Remodelling a minibinder against an SRPBCC family protein

The starting design was a helical minibinder of 65 residues, modelled against the strands and adjoining loops of an SRPBCC family protein from Chloroflexota. All structures and effects described here were computed, and none was confirmed by experiment.

Target sequence: MLRDIAATRLIEVFCRQEDALAVIWEIQNIEKTEVKADAVQVNKQTEHTGTYKVRGHFAGIPWHNEFAYVLHEQGFHSTEAHPPASGARIQGGFVAVATGEQSCTILHYEQYVLPQWAVPLKPLIVWYLQWSMQKELHDLRAIILERAAKDMTQSKVSAQTSTLVPKSGPPG

Starting binder sequence: MSDDDREADELLERYAERFGGSRPIFRSRDPRVRKAALIYVRLVGDPDNRNEPLDYETLQRLVRR

This is the structural model for those sequences.
Amino acid sequence: MLRDIAATRLIEVFCRQEDALAVIWEIQNIEKTEVKADAVQVNKQTEHTGTYKVRGHFAGIPWHNEFAYVLHEQGFHSTEAHPPASGARIQGGFVAVATGEQSCTILHYEQYVLPQWAVPLKPLIVWYLQWSMQKELHDLRAIILERAAKDMTQSKVSAQTSTLVPKSGPPG
Amino acid sequence: MSDDDREADELLERYAERFGGSRPIFRSRDPRVRKAALIYVRLVGDPDNRNEPLDYETLQRLVRR
């Protein structure tokens, strides 16, 4: 379809899949990683579903929308919470798959239906979208690795503290 | 090989033929990346047959396949 854009980007992260998923499942992290988002407000509705409002800029143009998200075993999927009668114009999500014991691949996808007036700009919009998605994945990877490193340090400190526990109990 | 596995492979090959140039994930030979691609295709659908909005139960079933 002339008005349809579909973009996918991949990144490898040297971590366990569950470390990547822990970050992906926290929808609020979109505020930190999404290049097009300045502010994100999450409204959790159930353990696996909810909405989030986004205010931001797309190639300098201010925008806002509300999305419905669904968490799943491999990531999340989102679409417009209030789609037009013609159907949702925006879909997106993340899927993380283990590629080794300490290796994970994250797929990010975004799909848009352009307004008719934007169709002549489609090649530029696609380039911007692909660039922004790669930067988002890069930033996501940094958050995942930082958290994984912090968790490893905390586990090592806890193990060392347990080892250093005095062999006698505290004085009465 | 199950009928579901064969159907999934056929679906991914069709997408790779049609969209592999614009969506390189469909060209991957890594079976785990192909699993991610399959999940993506099932969640979003193709341009010729747009998917309806998915509820949680349906979405989980598609992911678990």

The binder's third helix lay across the strands, with Ala36 and Ile39 against target Val95, Leu43 against target His77, and Tyr40 hydrogen bonded to target Gln111. From helix 2, Ile25 reached target Leu10 and Leu107. Helix 4 followed the target from Val70 to Gln74, and its Arg64 formed a salt bridge with target Glu73. Every mutation below was made in the best binder so far, called the incumbent.

Step 1, Leu43Gln/Val63Ile, sharply reduced predicted binding. Leu43 had rested on target His77, and Val63 on target His72 and Gln74, but the variant could not be placed reliably. Putting a polar amide at a packed position seemed the harsher change, although the two were not separated.

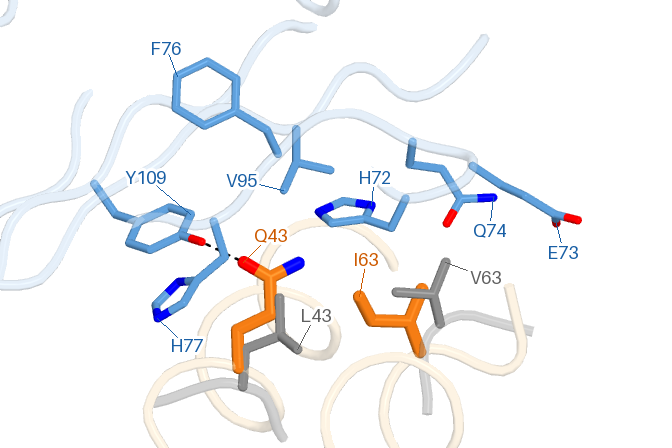
Leu43Gln/Val63Ile near target His72, Gln74 and His77, with old side chains in gray, new ones in orange and target residues in blue. Each close-up shows one of several predicted models, with close polar atoms joined by dashes; some don't hold up in repeat predictions, and the text doesn't count them.

Step 2, Ile25Lys/Pro47Gly, left predicted binding essentially unchanged. Lysine gave up the packing against target Leu10 and Leu107, while loop position 47 only grazed the target before and after. The Ile25 contacts appeared dispensable, and the starting design remained the incumbent.

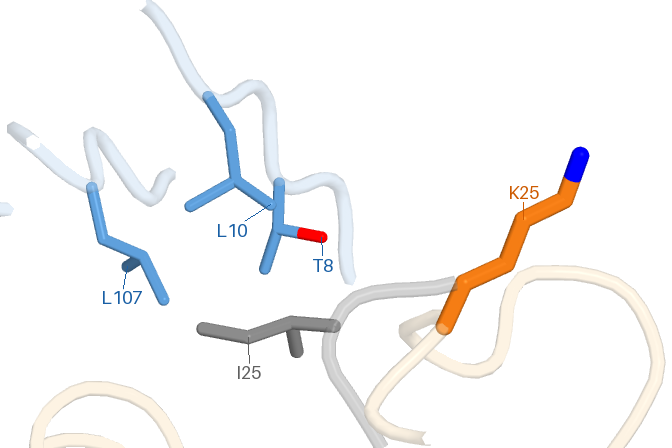
Ile25Lys beside target Thr8, Leu10 and Leu107.

In step 3, Ile25Lys/Leu43Gln ranked far lower, with no dependable binding arrangement. Lys25 had just been tolerated, whereas Gln43 was common to both large losses. This suggested that the position facing target His77 needed a nonpolar side chain.

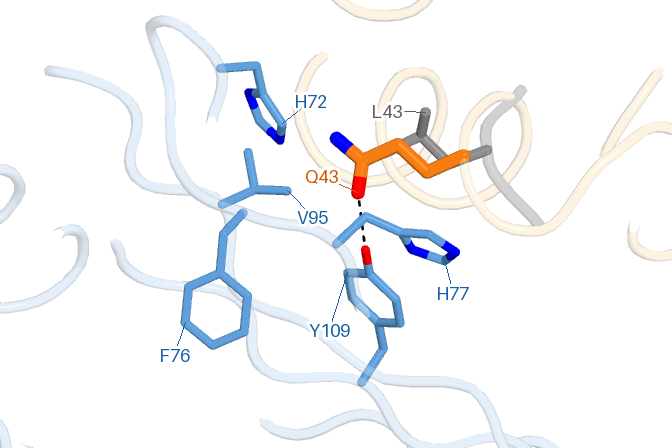
Leu43Gln among target His72, His77, Val95 and Tyr109.

Step 4, Arg23Tyr/Arg32Tyr, was computed to be highly unfavorable. Arg23 had made no lasting contact, but Arg32 had lain along target Val97 to Thr99 and hydrogen bonded to the Ala98 backbone. A rigid ring may have fitted poorly there, though the variant's placement was too uncertain to tell.

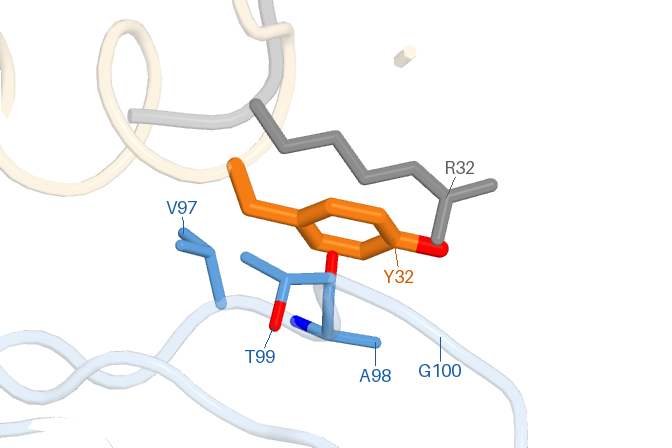
Arg32Tyr, overlaid on the earlier pose, with target Val97, Ala98 and Thr99.

Step 5, Pro53Gln/Leu59Ile, greatly improved predicted binding and gave a new incumbent. Ile59 in helix 4 kept leucine's target partners, Val70, His72 and His77. Loop residue Gln53 brushed target Ala68 and Thr79, and binder Leu43 gained contact with target His72. These modest differences did not explain so large a gain or show which mutation caused it.

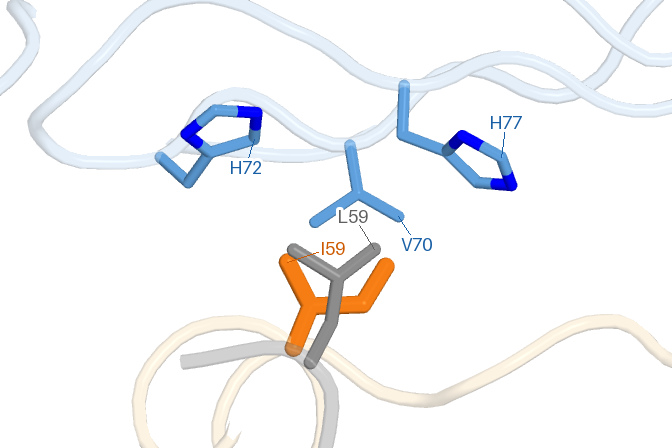
Leu59Ile against target Val70, His72 and His77.

In step 6, Phe19Met/Asp48Arg was predicted to diminish binding. Phe19 had covered target Asp4 and Ala6, whereas methionine reached only Ala6, and position 48 had no regular partner in either form. The broad ring probably suited the strand surface better than a flexible chain.

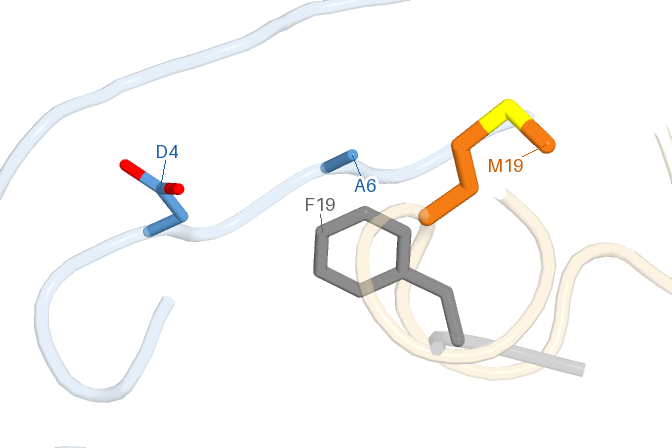
Phe19Met beside target Asp4 and Ala6.

Step 7, Asn49Gln/Gln60Met, ranked level with the incumbent and was not kept. Methionine preserved the packing on target His72 and Glu73 but could not replace glutamine's hydrogen bond to the Glu73 backbone. Position 49 stayed disengaged. That bond apparently mattered little here, as did another that disappeared between the binder's Val44 backbone and target Gln91.

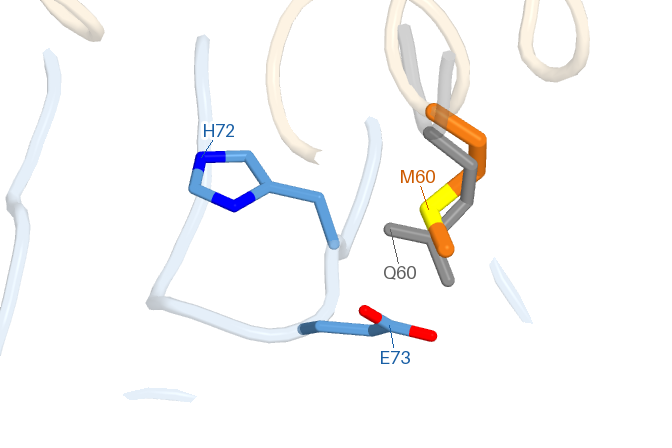
Gln60Met beside target His72 and Glu73.

With Asn51Gly/Tyr56Pro in step 8, predicted affinity was lower. Position 51 remained at the fringe, while position 56 exchanged target His48 for Thr49 and retained Val70. Proline lacks a backbone amide hydrogen and restricts the chain, so it may have disturbed how helix 4 sat.

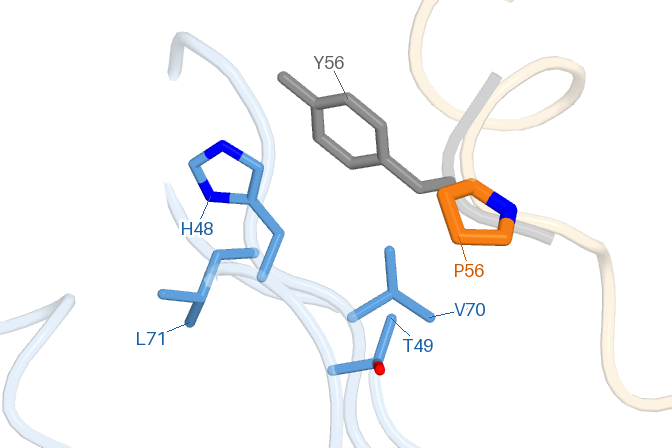
Tyr56Pro near target His48, Thr49 and Val70.

Step 9, Phe26Arg/Tyr56Asp, made little difference to predicted binding, and the incumbent stayed. Asp56 lost tyrosine's contact with target Val70 but hydrogen bonded to target His48 and touched Thr49. Position 26 held no contact either way. A polar interaction could apparently stand in for the ring.

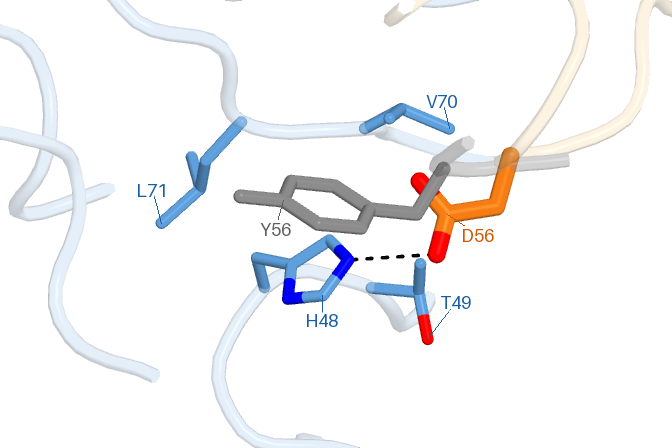
Tyr56Asp near target His48, Thr49 and Val70.

Step 10, Arg50Lys/Gln60Met, reduced predicted binding substantially. The binder shifted, position 50 let go of target Gly87, and Met60 retained only target His72. Since Met60 had been tolerated in step 7, suspicion fell on the loss of arginine's broad guanidinium group, alone or in this combination.

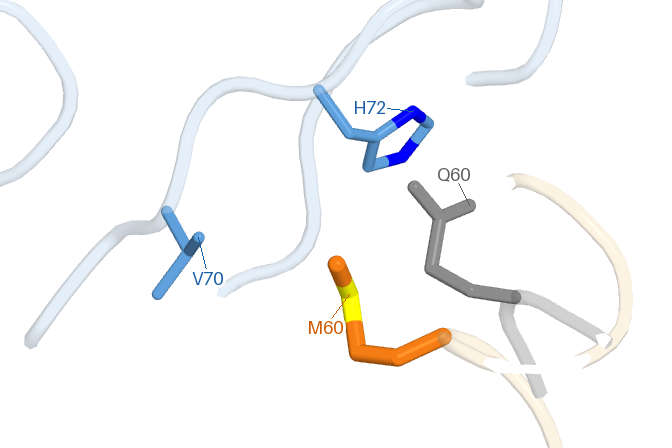
Gln60Met near target Val70 and His72, with the old binder overlaid on the new pose.

In step 11, Val44Ser/Tyr56Gln ranked much lower. Val44 had nestled against target Gln91 and Tyr109, but serine held neither, and the binder moved. Gln56 kept only target Val70. Because position 56 had already accepted a polar residue, the hydroxyl at 44 was the likelier cause.

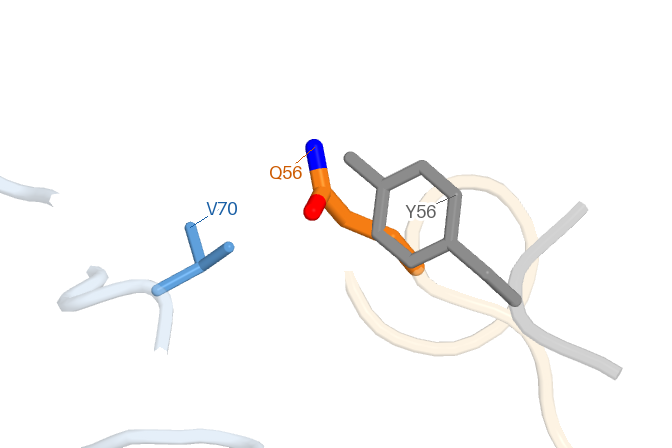
Tyr56Gln near target Val70, with the old binder overlaid on the new pose.

Step 12, Leu43Val/Asn51Gly, was predicted to boost binding, and both mutations were carried forward. Val43 remained on target His77 while releasing His72, consistent with a need for nonpolar character more than length. Gly51 only skimmed the target. Farther away, binder Ser22 gained hydrogen bonds to target Thr8 and the Ala6 backbone, and binder Lys35 met target Val97, so the benefit may have been indirect.

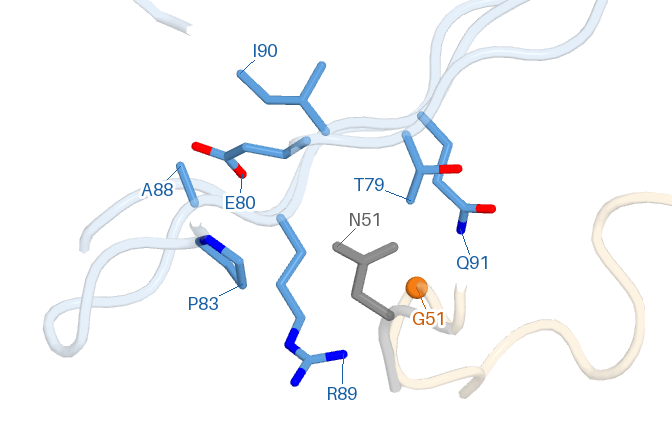
Asn51Gly near target Thr79, Arg89 and Gln91.

Step 13, Ile59Glu/Gln60Asp, was computed to be strongly unfavorable. Glu59 abandoned target His72 and His77, lying against Thr49 and Val70, and Asp60 lost its hold altogether. Burying a carboxylate is costly, and adding acids near target Glu73 may also have brought repulsion.

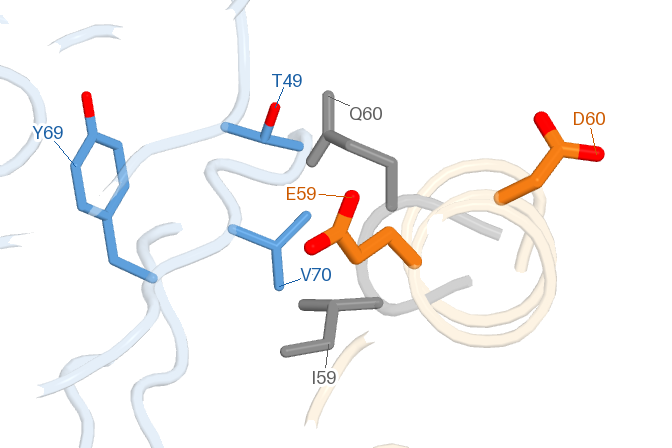
Ile59Glu/Gln60Asp near target Thr49, Tyr69 and Val70, with the old binder overlaid on the new pose.

After Ala37Leu/Arg64Lys in step 14, predicted affinity was lower. Leu37 pressed on target Leu107, which alanine had scarcely reached, while Lys64 touched target Glu73 without the former salt bridge. The binder shifted, and its Arg18 lost a salt bridge to target Asp4. Either the added bulk or the lost charge pairing could have been responsible.

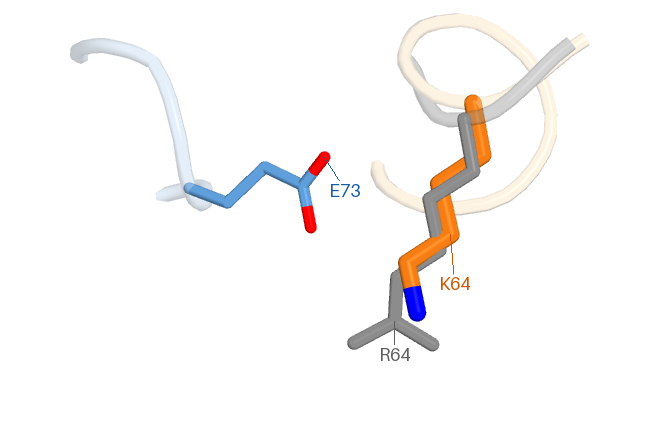
Arg64Lys beside target Glu73.

Step 15, Arg14Ala/Gly21Asn, ranked higher and became the incumbent. Gly21 had merely grazed target Gln130, whereas asparagine hydrogen bonded to the backbone of target Ala6 and leaned on target Val126. Position 14 stayed out of the interface, making the new loop contacts the more plausible explanation, though Asn21 was never tested alone.

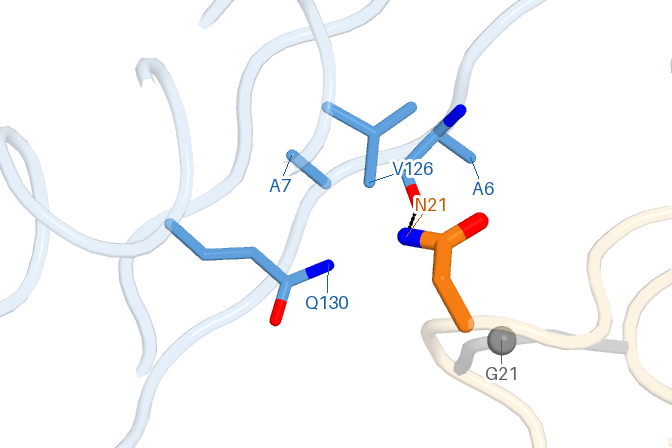
Gly21Asn among target Ala6, Ala7, Val126 and Gln130.

In step 16, Ile25Leu/Asn49Lys left predicted affinity about the same and was set aside. Leucine occupied isoleucine's patch on target Thr8, Leu10 and Leu107, as might be expected of a similar hydrophobe. Lys49 lost only a faint contact with target Gln91.

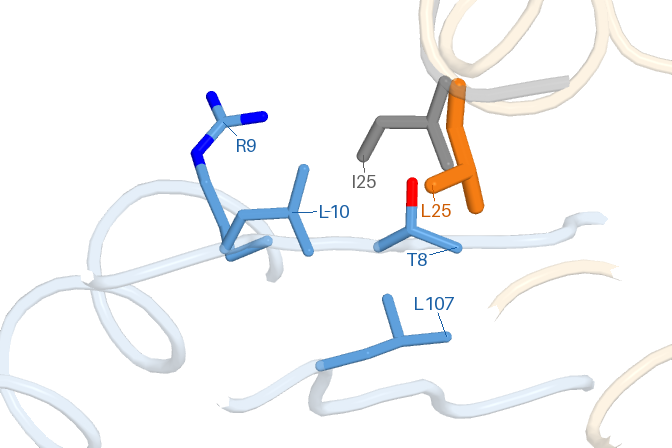
Ile25Leu against target Thr8, Leu10 and Leu107.

Step 17, Ser22Glu/Val44Ala, was computed to be roughly neutral, leaving the incumbent in place. Glu22 kept hydrogen bonds to target Thr8 and traded the one to the Ala6 backbone for one to target Gln130. Ala44 replaced packing on target Gln91 with a hydrogen bond from its own backbone. Gains and losses may have balanced.

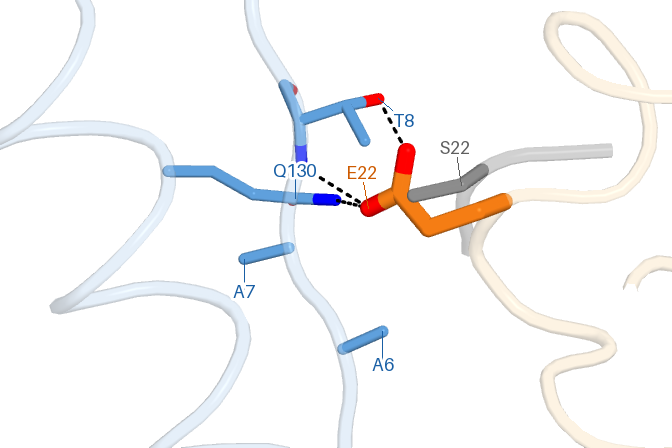
Ser22Glu near target Ala6, Ala7, Thr8 and Gln130.

With Gln60Arg/Val63Ser in step 18, predicted binding was reduced. Arg60 formed a salt bridge with target Glu73 but surrendered glutamine's backbone bond to that residue and its packing on target His72. Ser63 touched only target His72, where valine had spanned His72 to Gln74. The charge pair seemingly could not compensate for the looser fit.

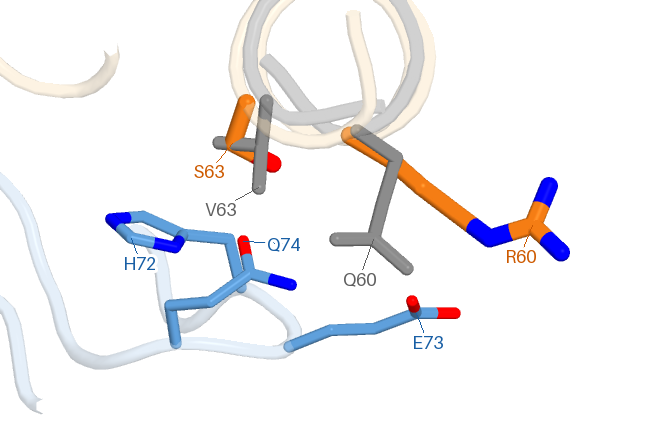
Gln60Arg/Val63Ser beside target His72, Glu73 and Gln74.

Step 19, Ile25Leu/Val44Ala, ranked about even with the incumbent and was not adopted. Leu25 again covered target Thr8, Leu10 and Leu107, and the Ala44 backbone again bonded to target Gln91 in place of valine's packing. Both positions appeared to accept these nonpolar alternatives.

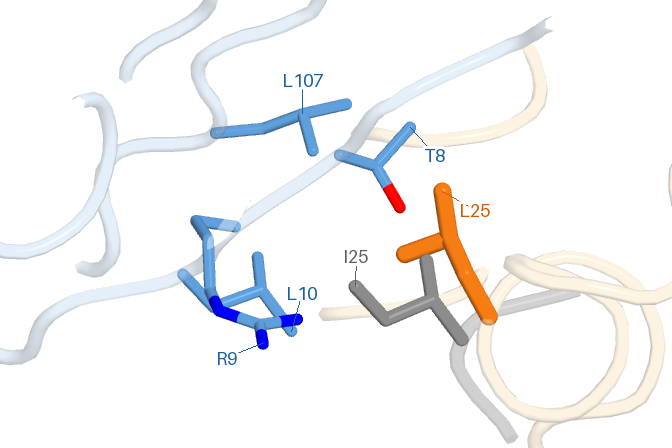
Ile25Leu with target Thr8, Arg9, Leu10 and Leu107.

The best design was therefore the incumbent from step 15, which carried Arg14Ala/Gly21Asn/Leu43Val/Asn51Gly/Pro53Gln/Leu59Ile. It ranked far higher than the start, and its interface was predicted with confidence.

Final binder sequence: MSDDDREADELLEAYAERFGNSRPIFRSRDPRVRKAALIYVRVVGDPDNRGEQLDYETIQRLVRR

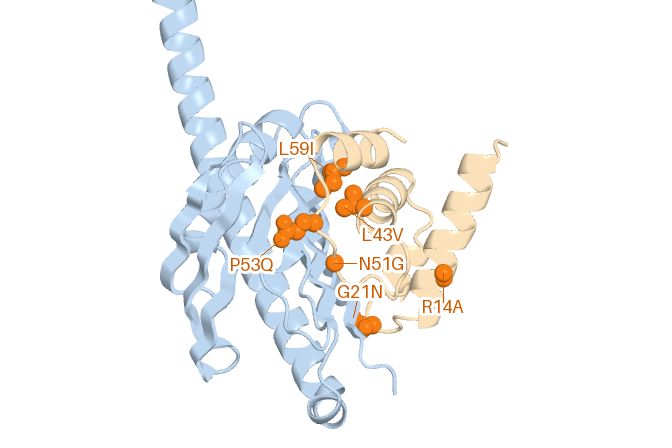
The final complex, with the target in pale blue, the binder in pale orange and side chains that differ from the start as orange spheres.

Overall, the predictions favored a largely nonpolar face of helix 3 on the target's strands. Binder Ala36, Ile39 and Tyr40 covered the area around target Val95 and Leu107, with Arg32 reaching the backbone of target Ala98. An aliphatic residue suited position 43, and valine or alanine suited 44. In helix 4, they favored branched hydrophobes at 59 and 63 around target His72, glutamine at 60, and arginine at 64 opposite target Glu73. Along target Asp4 to Thr8, they favored a binder loop with an aromatic ring at 19 and hydrogen bonding residues at 21 and 22. Binder positions 25 and 56 allowed more variety.

The clearest thing to avoid was glutamine at binder position 43. Because mutations came in pairs, the other warnings were less certain: serine at 44 or 63, acids at 59 and 60, proline at 56, and replacement of the arginines at 32, 50 and 64.